The site on halobacterial plastocyanin considered here posed a mixed chemical problem. It placed a positively charged arginine and an exposed aromatic ring among small, mostly polar residues, so a binder had to replace the hydrogen bonds to water that it displaced while finding enough surface to pack against. All structures and effects on binding described here were computed, and none was tested experimentally.

The target sequence was: MDRRRFLAAVGTAASLSLAGCGGALGKDDYDVGMTGTAFRPYSLTASVGDEVVWKNTSTRAHTVTADADQIPDGADYFASGGYDSEEAAREAWDGANGAITSDDYYRHTFEVPGTYTYLCIPHEQAGMVGTVTVEE

The starting 68-residue minibinder was: SITFKQMVDNNVDFFSPDLKDLYDQLREQVKNGGSKEAKLAILDKMLAKVTDEDERAKLQNMREMAEQ

Co-folded model of the target and the binder:
Amino acid sequence: MDRRRFLAAVGTAASLSLAGCGGALGKDDYDVGMTGTAFRPYSLTASVGDEVVWKNTSTRAHTVTADADQIPDGADYFASGGYDSEEAAREAWDGANGAITSDDYYRHTFEVPGTYTYLCIPHEQAGMVGTVTVEE
Amino acid sequence: SITFKQMVDNNVDFFSPDLKDLYDQLREQVKNGGSKEAKLAILDKMLAKVTDEDERAKLQNMREMAEQ
């Protein structure tokens, strides 16, 4: 058992995989998949101190970009590419910087409880948005 | 962030033809201010029919947005 618990998806199945069954069950090494234009699951529940792992399971470039107006007060901003603000992340995307390419990962550790909304910049208008709810 | 209406309108060409009739019904519910329950029922019918993983993920996201 590694040090991270499976994270529950709110509004969908409680877990994307189960660790207790042998090799017949899915053994995803990520918590959130990035499909063609969606985060899967849409909603994730985590605990304070959890590292959430995104994987680009598609052939398209994606971003994980926090919506600066929809993160808890006092929380660190987060964006793939390591930008400190939504403005910087969006400006960087004008040059296609901050991409998570096919089969690659993005990770962020959540330290402040609350609900965080994030998006994929190039696919925002297709509804590529997700949430993480972080509990004490 | 986009609204549920924007989500539905922006994805009209995303879905395969076998889901088209149900998606058109969803768009009419959204256009006419239909109930949450009516929208969820159509999404559940689409989810029961869908076989493509990208389509399924999009429908699951739409369902969660509609439920909120």

Its N-terminal loop and first helix met target residues E124 to G127, while its fourth helix lay across target T35, T37, R40, Y42 and S43. All mutations were in the binder, each made on the best design so far and judged against it.

Within the binder, I2R was predicted to decrease affinity. In the N-terminal loop, I2 had packed against target Q125 and G127, whereas the arginine variant could not be docked with confidence. A flexible, charged side chain may have suited this uncharged patch poorly.

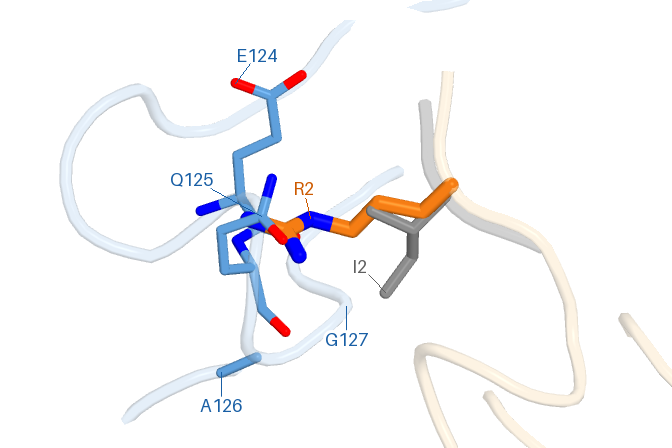
I2R overlaid on the earlier pose near target E124 to G127, with the old side chain gray, the new one orange and target residues blue. Only one of the repeated predictions is pictured each time, with dashes for its possible hydrogen bonds; the discussion ignores those that don't recur across predictions.

The V12E/A57D variant was expected to associate with the target more readily. Position 12, in the first helix, made no lasting contact in either form. In the fourth helix, A57 had only packed against target T35, but D57 hydrogen-bonded to T35 and the G36 and T37 backbone, packed on T37 and A38, and formed a salt bridge with R40. Both mutations were carried forward.

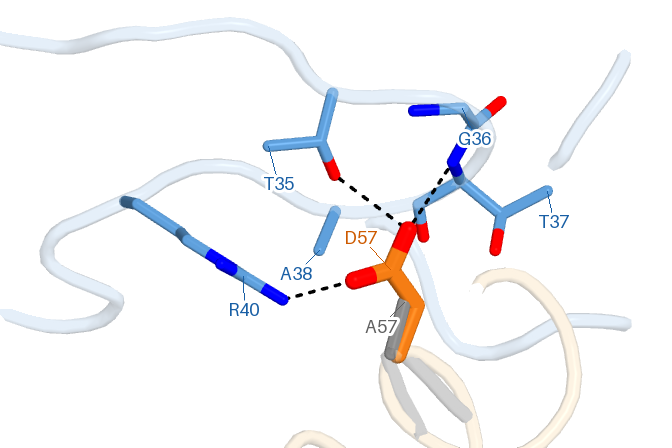
A57D beside target T35 to A38 and R40, with the old binder overlaid on the new pose.

Carrying the reversion D57A, the modelled complex appeared less stable. Alanine only grazed target T35, A38 and R40, and the binder shifted. Since E12 remained, this isolated the value of the aspartate, whose carboxylate could both accept hydrogen bonds and pair with arginine.

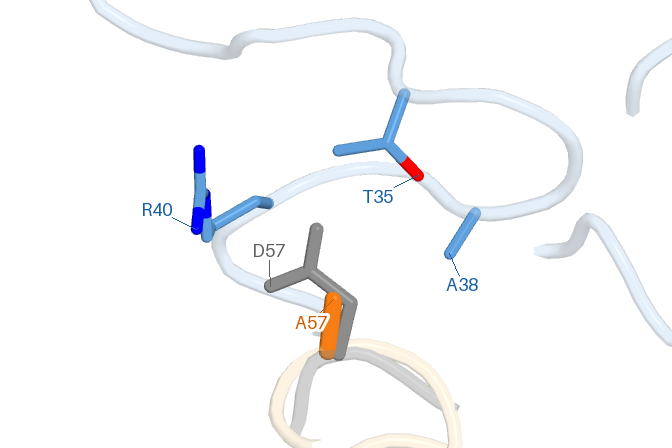
D57A near target T35, A38 and R40, with the old binder overlaid on the new pose.

The E64Q variant was predicted to bind far worse. E64, in the fourth helix, had packed against target Y42, and no reliable pose emerged with glutamine. The two side chains are similar in size, which pointed to the lost charge, although that packing contact alone did not explain the effect.

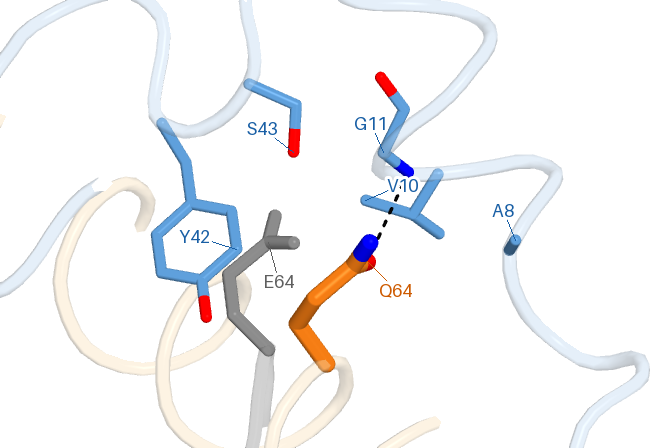
E64Q with target A8, V10, G11, Y42 and S43.

Together, N11Q/D57A sharply decreased the computed affinity. The binder's placement became uncertain, leaving no support for either the D57 network or the hydrogen bond from N11, in the first helix, to the target Q125 backbone. D57A alone had been milder, suggesting that the longer amide at position 11 added to the loss.

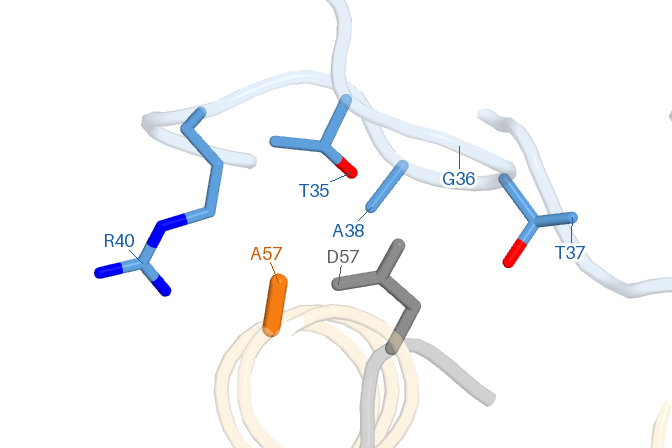
D57A, from the N11Q/D57A design, with target T35 to A38 and R40.

Association was expected to be less favorable with Q60N. From the fourth helix, binder Q60 had hydrogen-bonded to and packed against target R40, whereas N60 merely brushed target A13. Shorter by one methylene, asparagine probably could not reach the arginine.

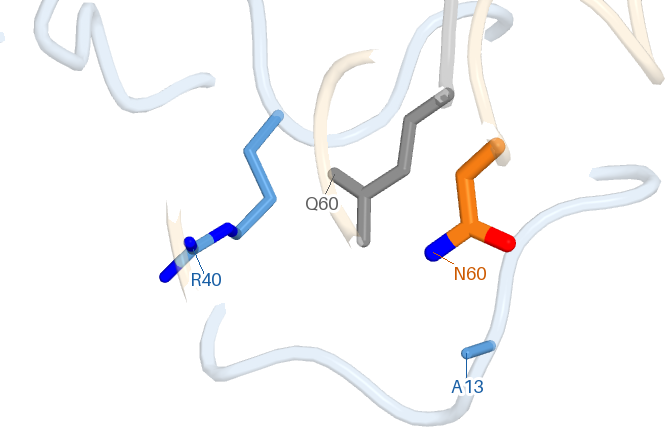
Q60N with target A13 and R40.

With N61Q, the modelled complex appeared far less stable. N61, also in the fourth helix, had hydrogen-bonded to the backbone of target T37, A126 and G127 and packed on G127, linking two segments of the site. Glutamine gave no dependable pose, perhaps because its extra length put the amide out of register.

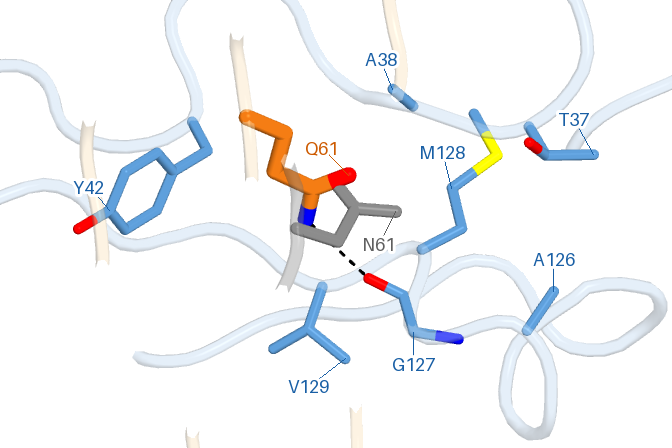
N61Q among target T37, A38, Y42 and A126 to V129.

The N61W variant was predicted to bind much worse, and it too lacked a credible pose. A bulky indole was unlikely to fit the same space or reproduce the amide's hydrogen bonds to the target backbone.

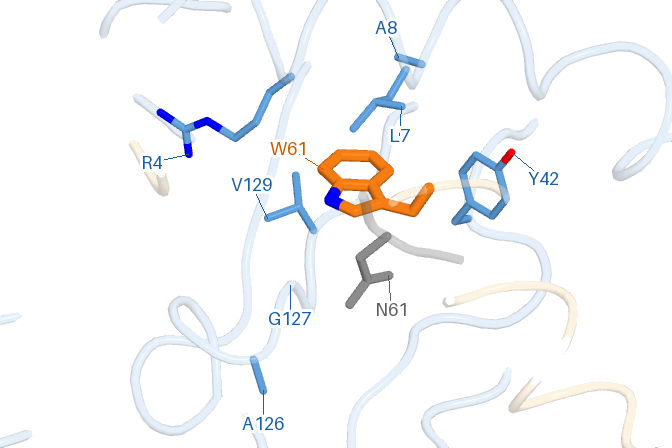
N61W with target residues including Y42, A126, G127 and V129.

In the fourth helix, D54N/E64R greatly reduced the predicted affinity. D54 had formed a salt bridge with target R60 and E64 had packed on target Y42, but the variant could not be placed reliably. Removing two negative charges and adding a positive one plausibly disfavored a surface bearing arginines, though the two mutations could not be separated.

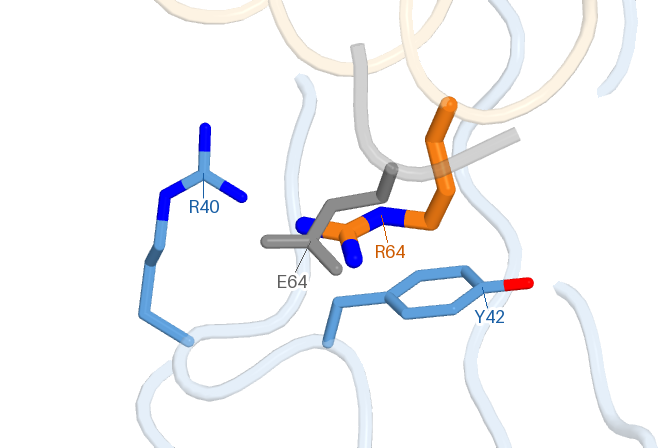
E64R, from the D54N/E64R design, with target R40 and Y42.

The E64D/M65Q variant was expected to associate less readily. D64 still packed against target Y42 and gained a salt bridge with R40, while binder Q60 lost its hydrogen bond to that arginine. The neighboring M65 had packed on target G127, but Q65 only skimmed Y42. Either mutation could have been responsible, although the retained pose was consistent with a preference for an acid at position 64.

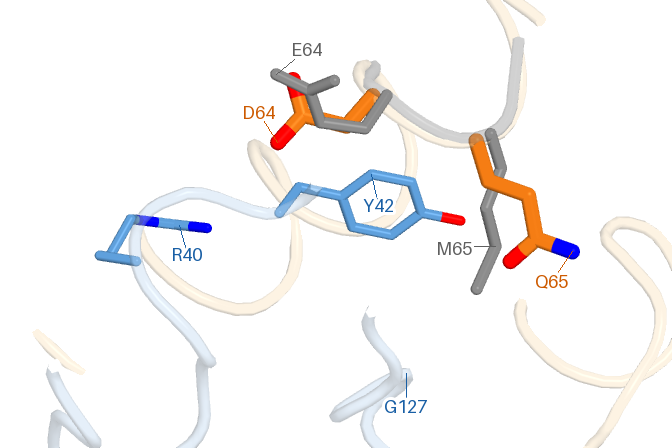
E64D/M65Q with target R40, Y42 and G127.

Carrying E64L, the computed complex appeared much less stable and had no well-defined arrangement. Leucine might in principle have packed on target Y42 as glutamate had, so the result again suggested that the carboxylate mattered.

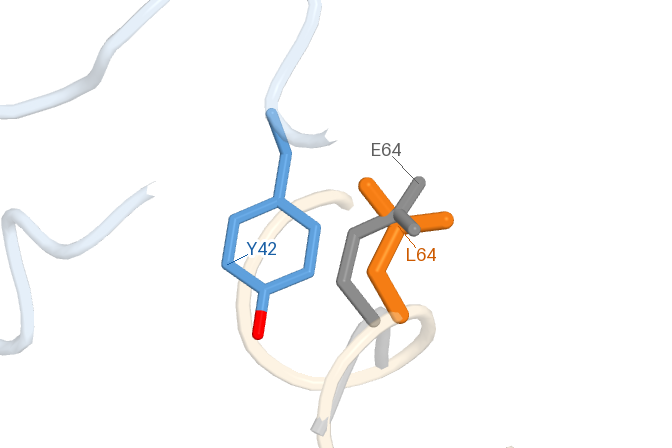
E64L beside target Y42.

The R56I variant was predicted to bind far worse, with no trustworthy pose. R56 had made only glancing contact with target R40, so the contacts did not explain the result. A β-branched residue may have unsettled the fourth helix.

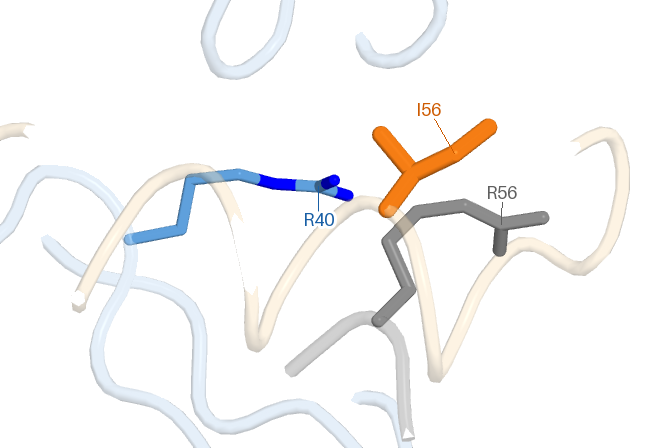
R56I near target R40.

The paired mutations I2L/N61Y strongly decreased the computed affinity. Without a convincing pose, neither the packing of I2 on target Q125 nor the backbone hydrogen bonds of N61 could be recovered. Tyrosine fitted the pattern of larger residues faring poorly at position 61, but the effect of leucine remained unresolved.

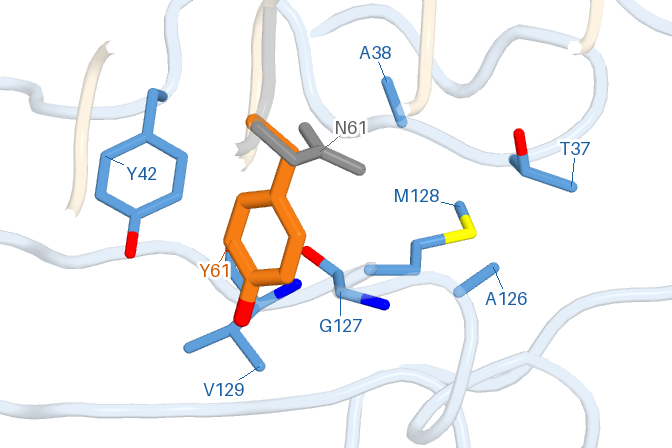
N61Y, from the I2L/N61Y design, overlaid on the earlier pose near target T37, A38, Y42 and A126 to V129.

Association was expected to be more favorable with I2F. Where isoleucine had packed on target Q125, phenylalanine lay against G127 and V129. The binder shifted, and its N10 and N11 regained hydrogen bonds to the target Q125 and A126 backbone, respectively, while D54 lost its salt bridge. The flat ring probably suited the surface left open by glycine, and F2 was kept.

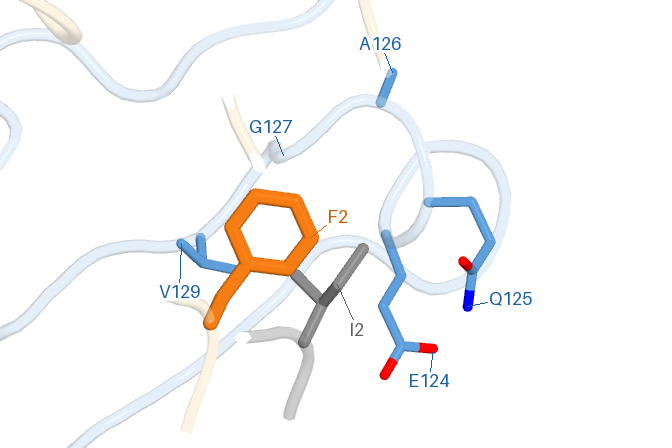
I2F with target E124 to G127 and V129.

With M7Y, the modelled complex appeared far less stable. M7, in the first helix, had packed against target G127, and tyrosine left the docking uncertain. A rigid ring may have crowded a space to which methionine could adapt.

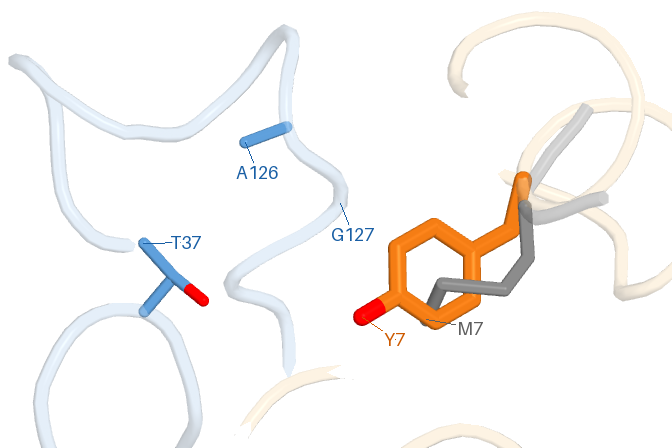
M7Y with target T37, A126 and G127.

The N11S variant was predicted to bind much worse. N11 had hydrogen-bonded to the target A126 backbone, and serine yielded no reliable pose. Considered alongside the earlier glutamine design, this suggested that the position required the particular reach of asparagine.

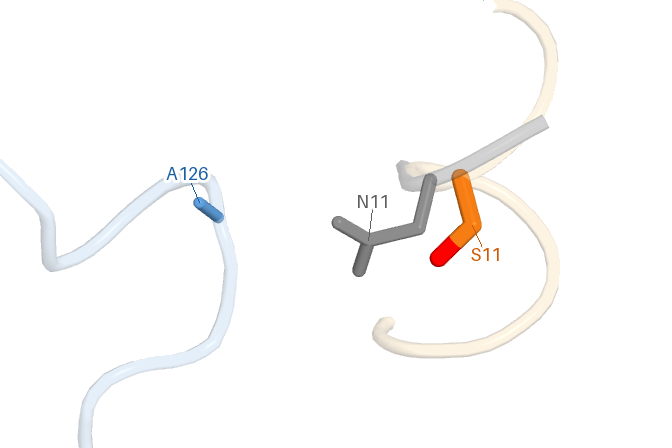
N11S overlaid on the earlier pose near target A126.

Within the binder, F2Y was predicted to increase affinity greatly, and it was retained. Tyrosine preserved the packing on target G127 and V129, added packing on Q125, and hydrogen-bonded to the Q125 and G127 backbone. Elsewhere, binder D57 formed a salt bridge with target R40 and binder Q68 packed on target Y42. The added hydroxyl apparently anchored the ring to exposed backbone groups.

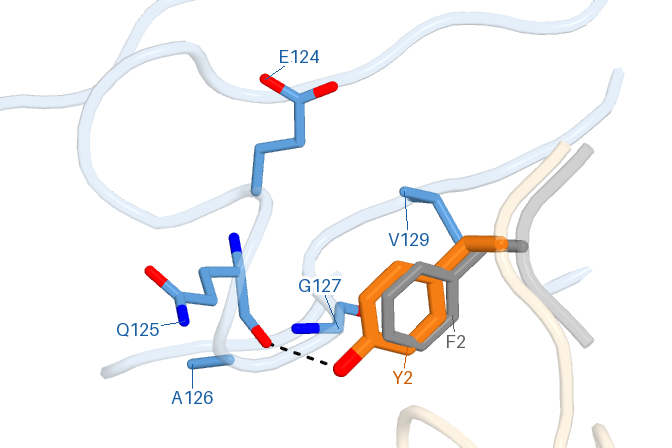
F2Y with target E124 to G127 and V129.

The best design overall therefore carried I2Y/V12E/A57D. It had a confidently modelled interface and was predicted to bind far better than the starting design.

Its sequence was: SYTFKQMVDNNEDFFSPDLKDLYDQLREQVKNGGSKEAKLAILDKMLAKVTDEDERDKLQNMREMAEQ

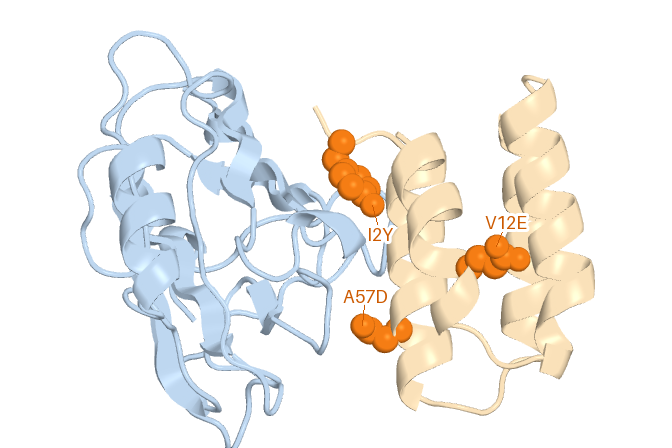
The final complex, with the target pale blue, the binder pale orange and side chains differing from the start shown as orange spheres.

Along target Q125 to V129, the predictions favored an aromatic ring at binder position 2, preferably tyrosine, supported by flexible M7 and by N10 and N11 bonding to the target backbone. Around target R40, they favored acids at binder positions 57 and 64 and the reach of glutamine at 60. Compact N61 sat against target A38, K58 contacted target T37 and A126, and E64, M65 and Q68 covered target Y42. The models disfavored removing either acid, enlarging residue 61, changing the length of residue 11, shortening residue 60, and introducing arginine at 2, tyrosine at 7 or isoleucine at 56.